Our target is a helix-turn-helix domain-containing protein from Lactobacillales.

Target sequence: MNNNISFSLGACRKNAGLTLKEAAARLDISYQTLSKLENNSSDISMSLLKKMTVLYQVPTRYIFLGSKFELIRKIENRKLVTE

Starting minibinder: SEEAEEAFERATRERLARRVPDEGTARRIFREMREQVRANGGRPSRARLRALLDLLIDEALAA

Modelled complex:
Amino acid sequence: MNNNISFSLGACRKNAGLTLKEAAARLDISYQTLSKLENNSSDISMSLLKKMTVLYQVPTRYIFLGSKFELIRKIENRKLVTE
Amino acid sequence: SEEAEEAFERATRERLARRVPDEGTARRIFREMREQVRANGGRPSRARLRALLDLLIDEALAA
Repeated sequence: MNNNISFSLGACRKNAGLTLKEAAARLDISYQTLSKLENNSSDISMSLLKKMTVLYQVPTRYIFLGSKFELIRKIENRKLVTE
Repeated sequence: SEEAEEAFERATRERLARRVPDEGTARRIFREMREQVRANGGRPSRARLRALLDLLIDEALAA
């Protein structure tokens, strides 16, 4: 059970020791596309997400999908349940 | 609707029961699905939710 552990895509990349340019090249996407996804991952394709889990060596269940605003809200409101 | 949400959750549990033998793992994936739906700022399409569920299942079975 890992509901209390979620990492942004940016955190996953940095932990893997990759720069934005290195990761984007490995993922075959532009640097700008990767940067946008790190700021808001809610629209990431599942095929790209799968590639990221392999590249960063982090399973999907540990990855937060959403905007940074939503991640901050989740941390501040840990007791908040789904509607 | 509330009924549509309950039907989706039931279908999710049924798919987990069929594909994930370990009950503890199945419960963990179900919780992760609920968290991802909530964190995504709304209600993603059912196709996207199914793809995410299958990805979580595939990862659990490959581990």

All structures and outcomes here are computed, not measured, so real binding may differ.

## Variant 1: Arg28 to Ala

We begin by changing the binder's Arg28 to Ala, and predicted binding moves in neither direction. The starting design, our first parent, has no reliable placement on the target, and trimming this helix 2 side chain doesn't supply one. We keep the parent.

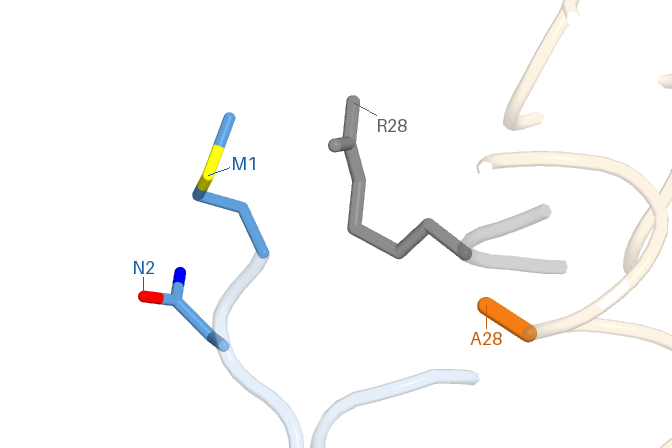
Arg28 to Ala, with the old side chain gray, the new one orange, and target Met1 and Asn2 blue. These views use one predicted model apiece and draw its polar contacts as dashes; the description keeps to bonds found in a majority of the models.

## Variant 2: Arg48 to Leu

Arg48 to Leu, in helix 3, versus the parent: the predicted advantage goes to the parent. A positive charge gives way to a branched hydrocarbon, but neither design docks convincingly, so contacts can't explain the loss.

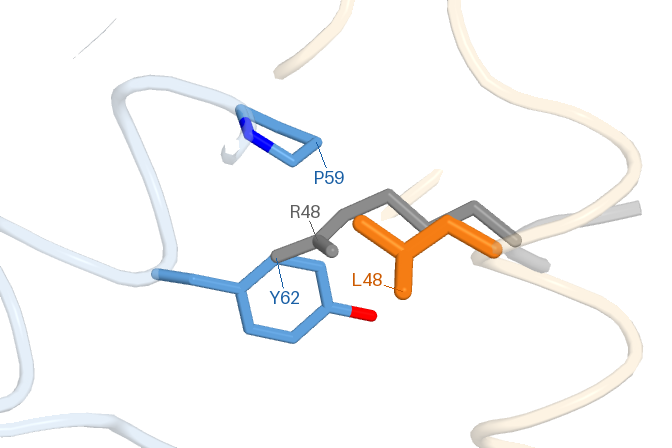
Arg48 to Leu, overlaid in the variant's pose, with target Pro59 and Tyr62.

## Variant 3: Ala39 to Leu

Should we change Ala39 to Leu, recognition of the target is expected to stay about the same. From helix 2, the leucine just grazes the target's Glu70 and Lys74, apparently too lightly to matter. Alanine stays.

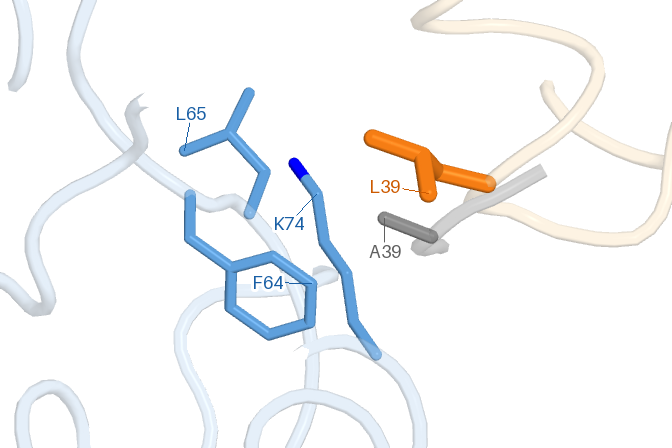
Ala39 to Leu, with target Phe64, Leu65 and Lys74.

## Variant 4: Positions 40, 52 and 59

The consequence of Asn40 to Leu, Leu52 to Met and Glu59 to Phe is weaker predicted binding. Helices 2 and 3 become greasier, yet the binder still finds no definite seat. We can't single out a culprit, and we drop all three.

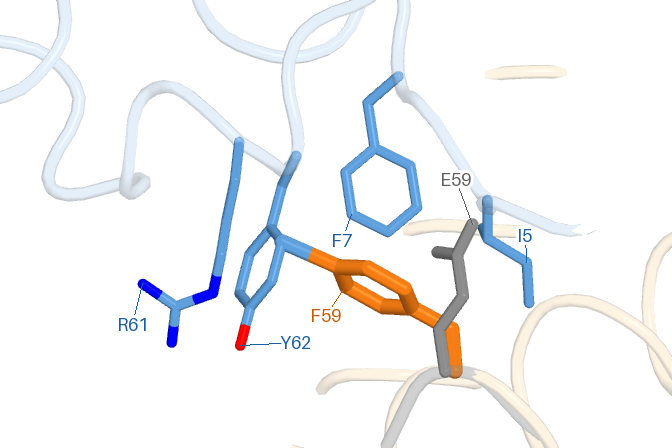
Glu59 to Phe, overlaid in the variant's pose, with target Ile5, Phe7, Arg61 and Tyr62.

## Variant 5: Positions 33, 38 and 48

We check Met33 to Val, Arg38 to Ala and Arg48 to Gln, and predicted affinity reads down. Helices 2 and 3 each lose a positive charge, but with both complexes uncertain, the cause remains open. The starting design is still our parent.

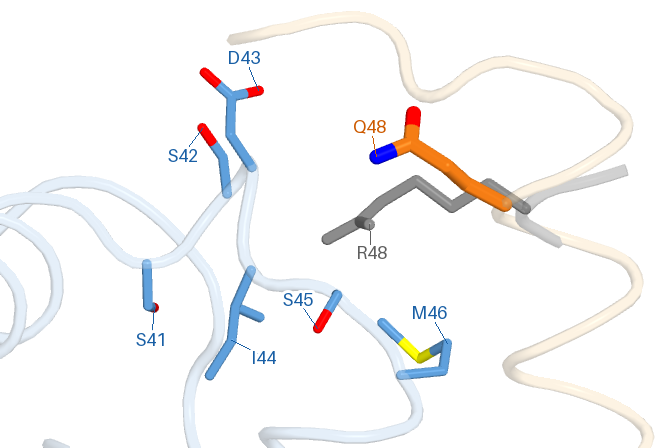
Arg48 to Gln, with target Ser41 through Met46.

## Variant 6: Positions 32, 48 and 52

Through Glu32 to Asp, Arg48 to Met and Leu52 to Ala we modify the binder again, and its modelled affinity falls. This shortens an acid, removes a charge and shrinks a hydrophobic side chain. There are no trustworthy contacts to compare, and we keep none of it.

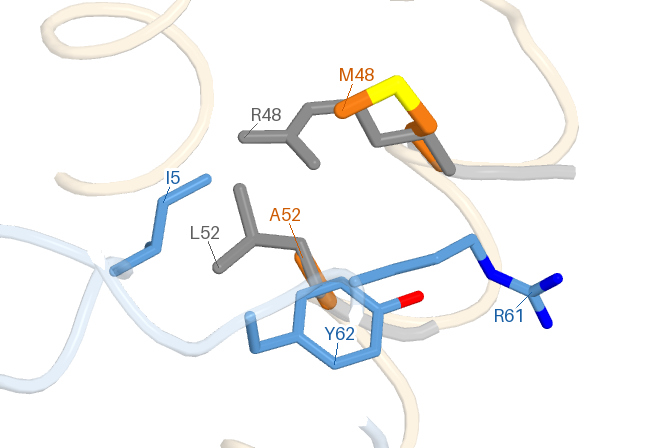
Arg48 to Met and Leu52 to Ala, overlaid in the variant's pose, with target Ile5, Arg61 and Tyr62.

## Variant 7: Gln36 to Met

Now Gln36 to Met, in helix 2, and the direction of predicted binding is upward. Where glutamine had no dependable placement, methionine nestles against the target's Thr60 and Leu65. The two side chains have similar reach, so the gain probably comes from offering that leucine a nonpolar partner in place of an amide. This becomes the parent.

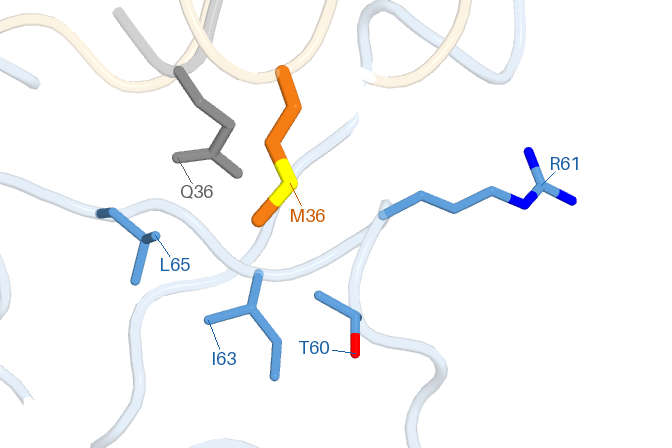
Gln36 to Met, with target Thr60, Arg61, Ile63 and Leu65.

## Variant 8: Asn40 to Phe

Set Asn40 to Phe against this new parent, and the prediction favors the parent by a wide margin. The asparagine, in helix 2, only brushes the target's Leu65 and Glu70. With phenylalanine, the whole docking becomes uncertain, perhaps because there is no room for a ring.

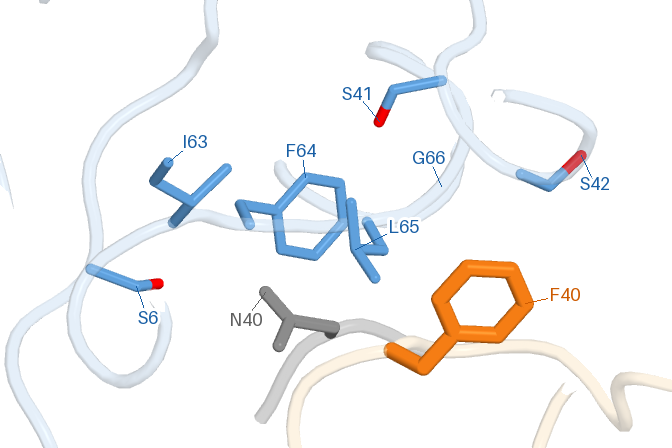
Asn40 to Phe, overlaid in the parent's pose, with target Ser42, Phe64, Leu65 and Gly66.

## Variant 9: Positions 31, 32 and 39

If we change Arg31 to Met, Glu32 to Ala and Ala39 to Glu, all in helix 2, recognition is predicted to deteriorate sharply. The binder loses its defined placement. Arg31 had no consistent contact, but Glu32 formed a salt bridge with the target's Arg61, which alanine cannot do. Position 39 also brings a charge near the target's Phe64. Either could contribute, and we keep the parent.

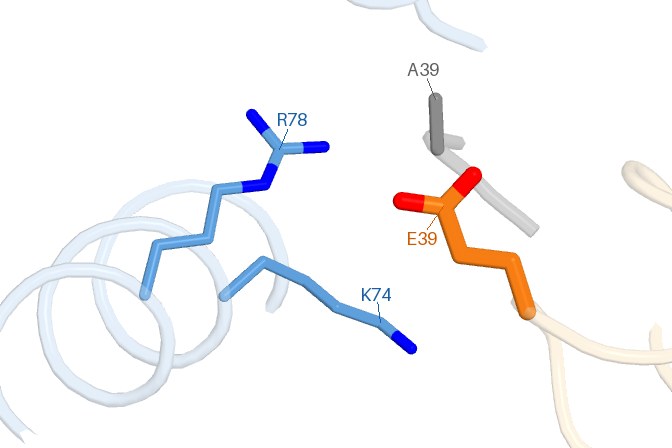
Ala39 to Glu, overlaid in the parent's pose, with target Lys74 and Arg78.

## Variant 10: Leu52 to Lys

Leu52 to Lys results in greatly weakened predicted binding. This helix 3 leucine rests against the target's Met46, and with lysine no clear complex emerges. The likely problem is the cost of burying a charge in a hydrophobic contact. Leucine stays.

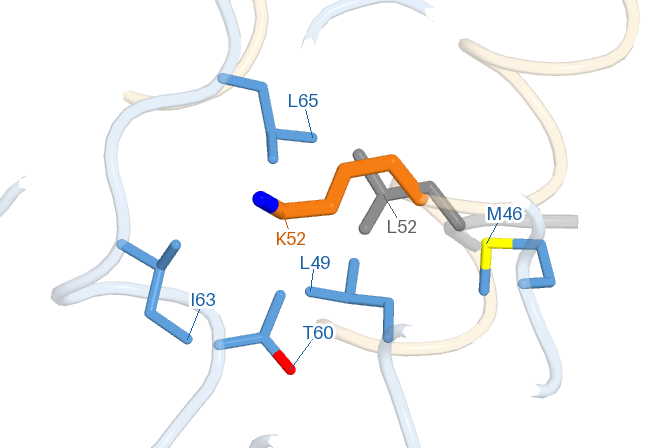
Leu52 to Lys, with target Met46, Leu49, Ile63 and Leu65.

## Variant 11: Positions 6, 39 and 44

Our check on Glu6 to Arg, Ala39 to Phe and Pro44 to Leu shows computed affinity going up. Alanine only skimmed the target's Phe64 and Lys74, whereas phenylalanine presses against both, as suits an aromatic neighbor and a long lysine chain. In the binder's loop, Leu44 adds faint contact with target Ser42, Met46 and Leu65, while position 6, in helix 1, stays off the interface.

The ring is a plausible contributor, though this variant doesn't isolate it. All three mutations go forward.

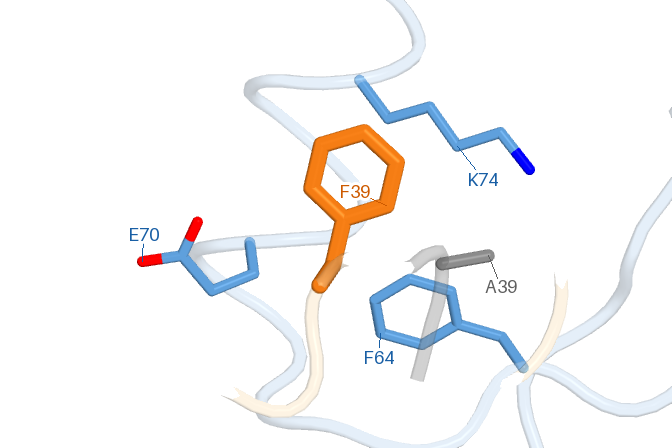
Ala39 to Phe, overlaid in the variant's pose, with target Phe64, Glu70 and Lys74.

## Variant 12: Positions 40, 48 and 51

We modify the binder through Asn40 to Ala, Arg48 to Gln and Ala51 to Gly, and its predicted affinity rises. Ala40 gives up a hydrogen bond to the target's Ser42, and Gly51 retains little contact with its Met46. Gln48 keeps arginine's hydrogen bonds to the target backbone at Ser42 and Ile44, but leaves Asp43 and leans on Met46.

Meanwhile the binder's Leu44, Leu52 and Leu55 gain packing against target Ser42, Leu65 and Leu49, respectively. Smaller side chains may let the helices settle more snugly. The credit belongs to the set, which gives us our new parent.

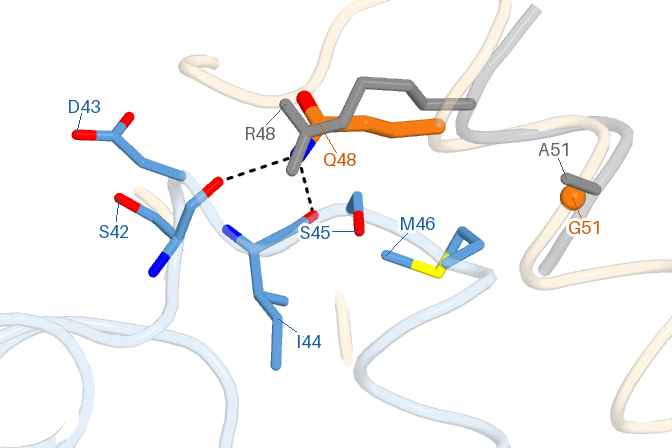
Arg48 to Gln and Ala51 to Gly, with target Ser42 through Met46.

## Variant 13: Phe39 to Ala

For Phe39 to Ala, the direction of predicted binding is steeply downward. The ring lay against the target's Phe64, Glu70 and Lys74, and without it the binder has no convincing placement. This single reversal suggests that Phe39 is an anchor, and we retain it.

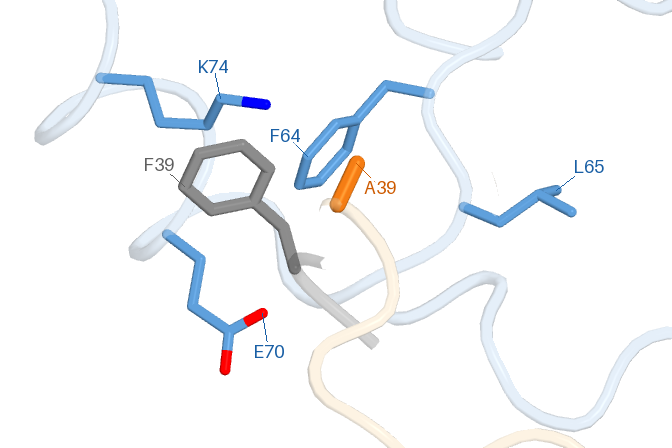
Phe39 to Ala, with target Phe64, Leu65, Glu70 and Lys74.

## Variant 14: Glu5 to Arg

Glu5 to Arg versus the parent: the predicted advantage goes to the variant. Neither side chain, out on helix 1, makes lasting contact with the target. Elsewhere, salt bridges appear from binder Glu32 to target Arg61 and from binder Arg43 to target Glu70. The charge reversal may act indirectly, but the contacts don't show how. We carry Arg5 forward.

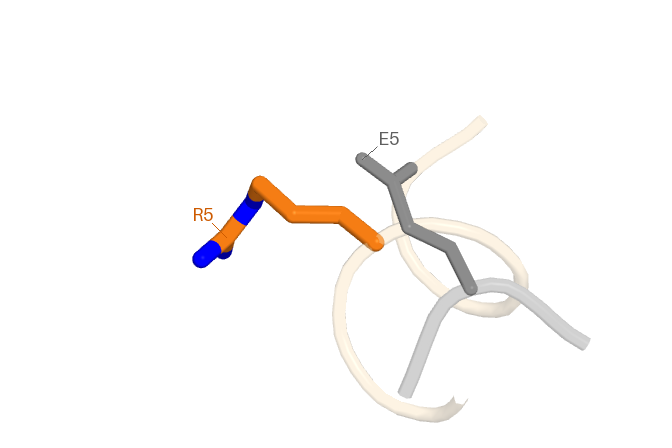
Glu5 to Arg, overlaid in the variant's pose, with no target residue near enough to draw.

## Variant 15: Phe39 to Tyr

Should we change Phe39 to Tyr, recognition is expected to continue essentially unaltered. Tyrosine still covers the target's Phe64 and Lys74 and adds Glu70, while the binder's Glu32 loses its salt bridge. Either aromatic ring seems to serve, and the parent stays.

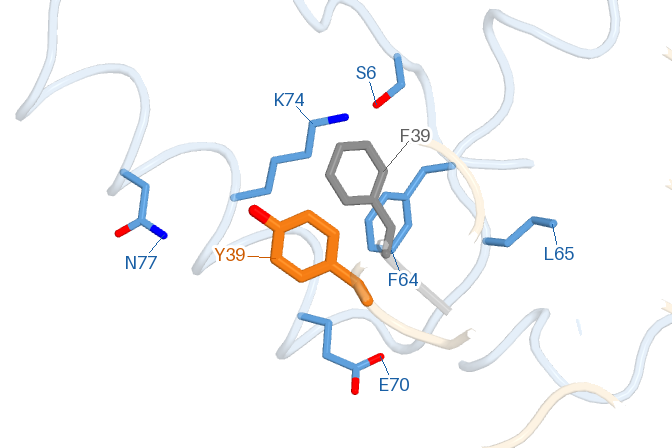
Phe39 to Tyr, with target Phe64, Leu65, Glu70 and Lys74.

## Variant 16: Met36 to Gln

The consequence of Met36 to Gln is much weaker modelled binding. Methionine lay across the target's Thr60, Arg61 and Leu65. Glutamine keeps the Leu65 contact and hydrogen bonds to the backbone of Ile63 and Leu65. Elsewhere, binder Glu59 picks up target Pro59, but binder Leu52 loses target Met46. Notice that new hydrogen bonds apparently don't repay the lost nonpolar packing. We keep methionine.

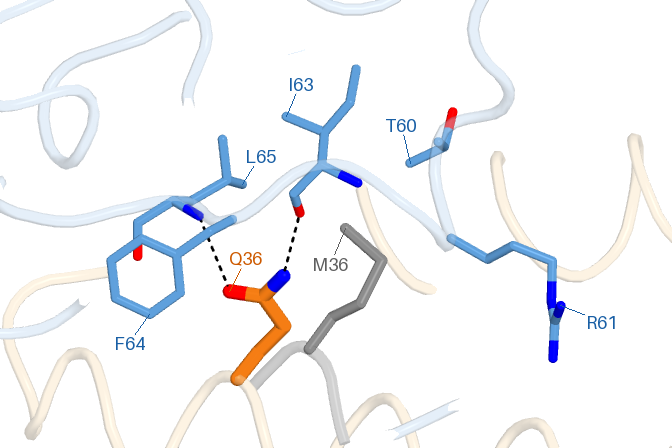
Met36 to Gln, with target Thr60, Arg61, Ile63 and Leu65.

## Variant 17: Positions 40, 51 and 59

We check Ala40 to Asn, Gly51 to Ala and Glu59 to Asp, and predicted affinity reads far lower. Asn40 bonds to the target's Ser42 backbone, and Ala51 and Leu44 press on its Met46. However, Gln48 loses its backbone hydrogen bonds, and Leu44 comes away from Ser42. Asp59 preserves the hydrogen bonds to target Thr60 but not the packing.

Extra bulk at 40 and 51 may shift the binder, or the shorter acid may fit less well. We can't separate these, and the parent stands.

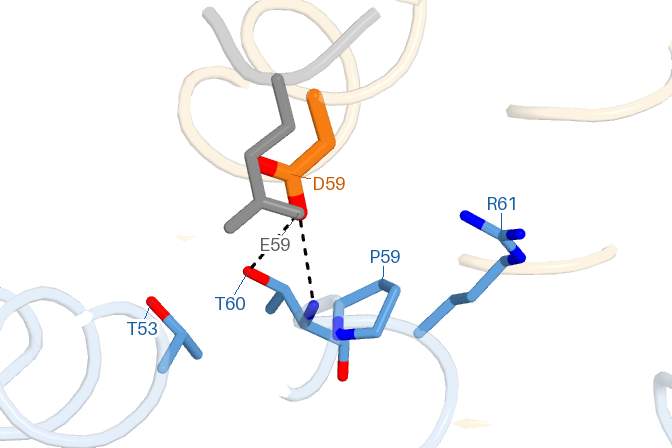
Glu59 to Asp, with target Thr53, Pro59, Thr60 and Arg61.

## Variant 18: Positions 48, 55 and 56

Through Gln48 to Arg, Leu55 to Phe and Leu56 to Phe we add bulk to helix 3, and computed affinity falls steeply. In the parent, Gln48 holds the target's backbone, Leu55 meets its Met46, Leu49 and Lys50, and Leu56 meets its Thr60 and Arg61. The variant no longer docks reliably, possibly through crowding, though no one mutation can be blamed. We discard it.

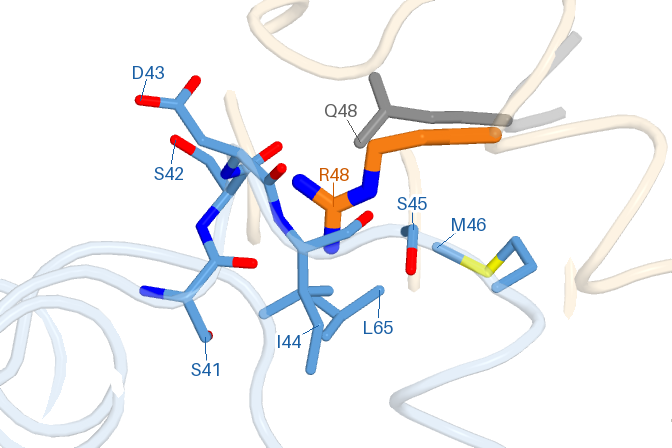
Gln48 to Arg, overlaid in the parent's pose, with target Ser41 through Met46 and Leu65.

## Variant 19: Arg43 to Val

For Arg43 to Val, in the binder's loop, predicted binding heads downward. Arginine formed a salt bridge with the target's Glu70, whereas valine merely grazes its Ser42. Losing that charge and reach probably explains the decline, so arginine stays.

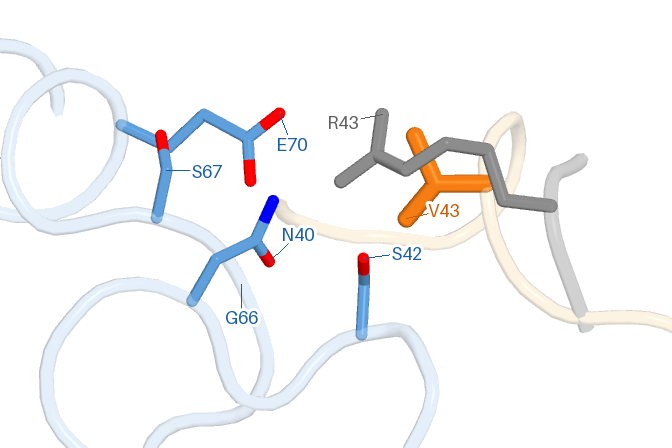
Arg43 to Val, with target Ser42, Gly66, Ser67 and Glu70.

## What this target wants

The best design overall is variant 14, predicted to bind far better than the start, and through a well-defined interface. It carries Glu5 to Arg, Glu6 to Arg, Gln36 to Met, Ala39 to Phe, Asn40 to Ala, Pro44 to Leu, Arg48 to Gln and Ala51 to Gly.

Final sequence: SEEARRAFERATRERLARRVPDEGTARRIFREMREMVRFAGGRLSRAQLRGLLDLLIDEALAA

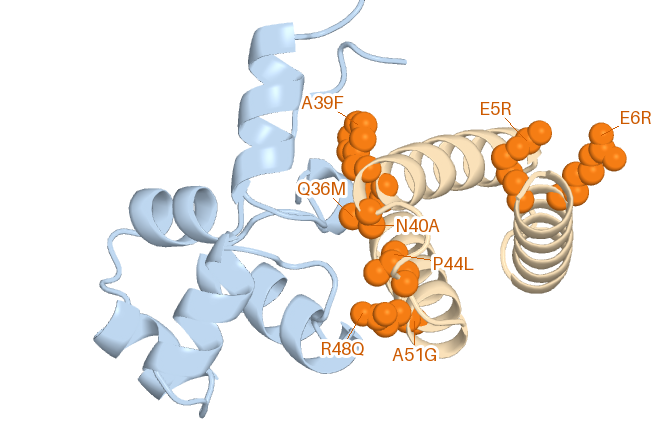
The final complex, with the target pale blue, the binder pale orange, and side chains that differ from the start as orange spheres.

So what do the predictions favor? At the center, they favor nonpolar packing from binder helices 2 and 3. The clearest evidence is for methionine at 36 against the target's Thr60, Arg61 and Leu65, an aromatic ring at 39 against its Phe64 and Lys74, and leucine at 52 against its Met46 and Leu65. The binder's Leu44, Leu55 and Leu56 extend that surface, though none is tested alone.

Around this core, they favor polar side chains with reach. Binder Arg43 pairs with target Glu70, Gln48 bonds to the target backbone at Ser42 and Ile44, and Glu59 holds its Thr60. Binder Glu32 pairs with target Arg61, although one variant loses that bridge and still ties. Small residues at 40 and 51 are favored as a set with Gln48, and Arg5 helps for reasons we can't see.

Finally, the predictions advise against glutamine at 36, alanine at 39, a bulky ring at 40, valine at 43 and lysine at 52, and against giving up nonpolar packing in the core just to gain hydrogen bonds.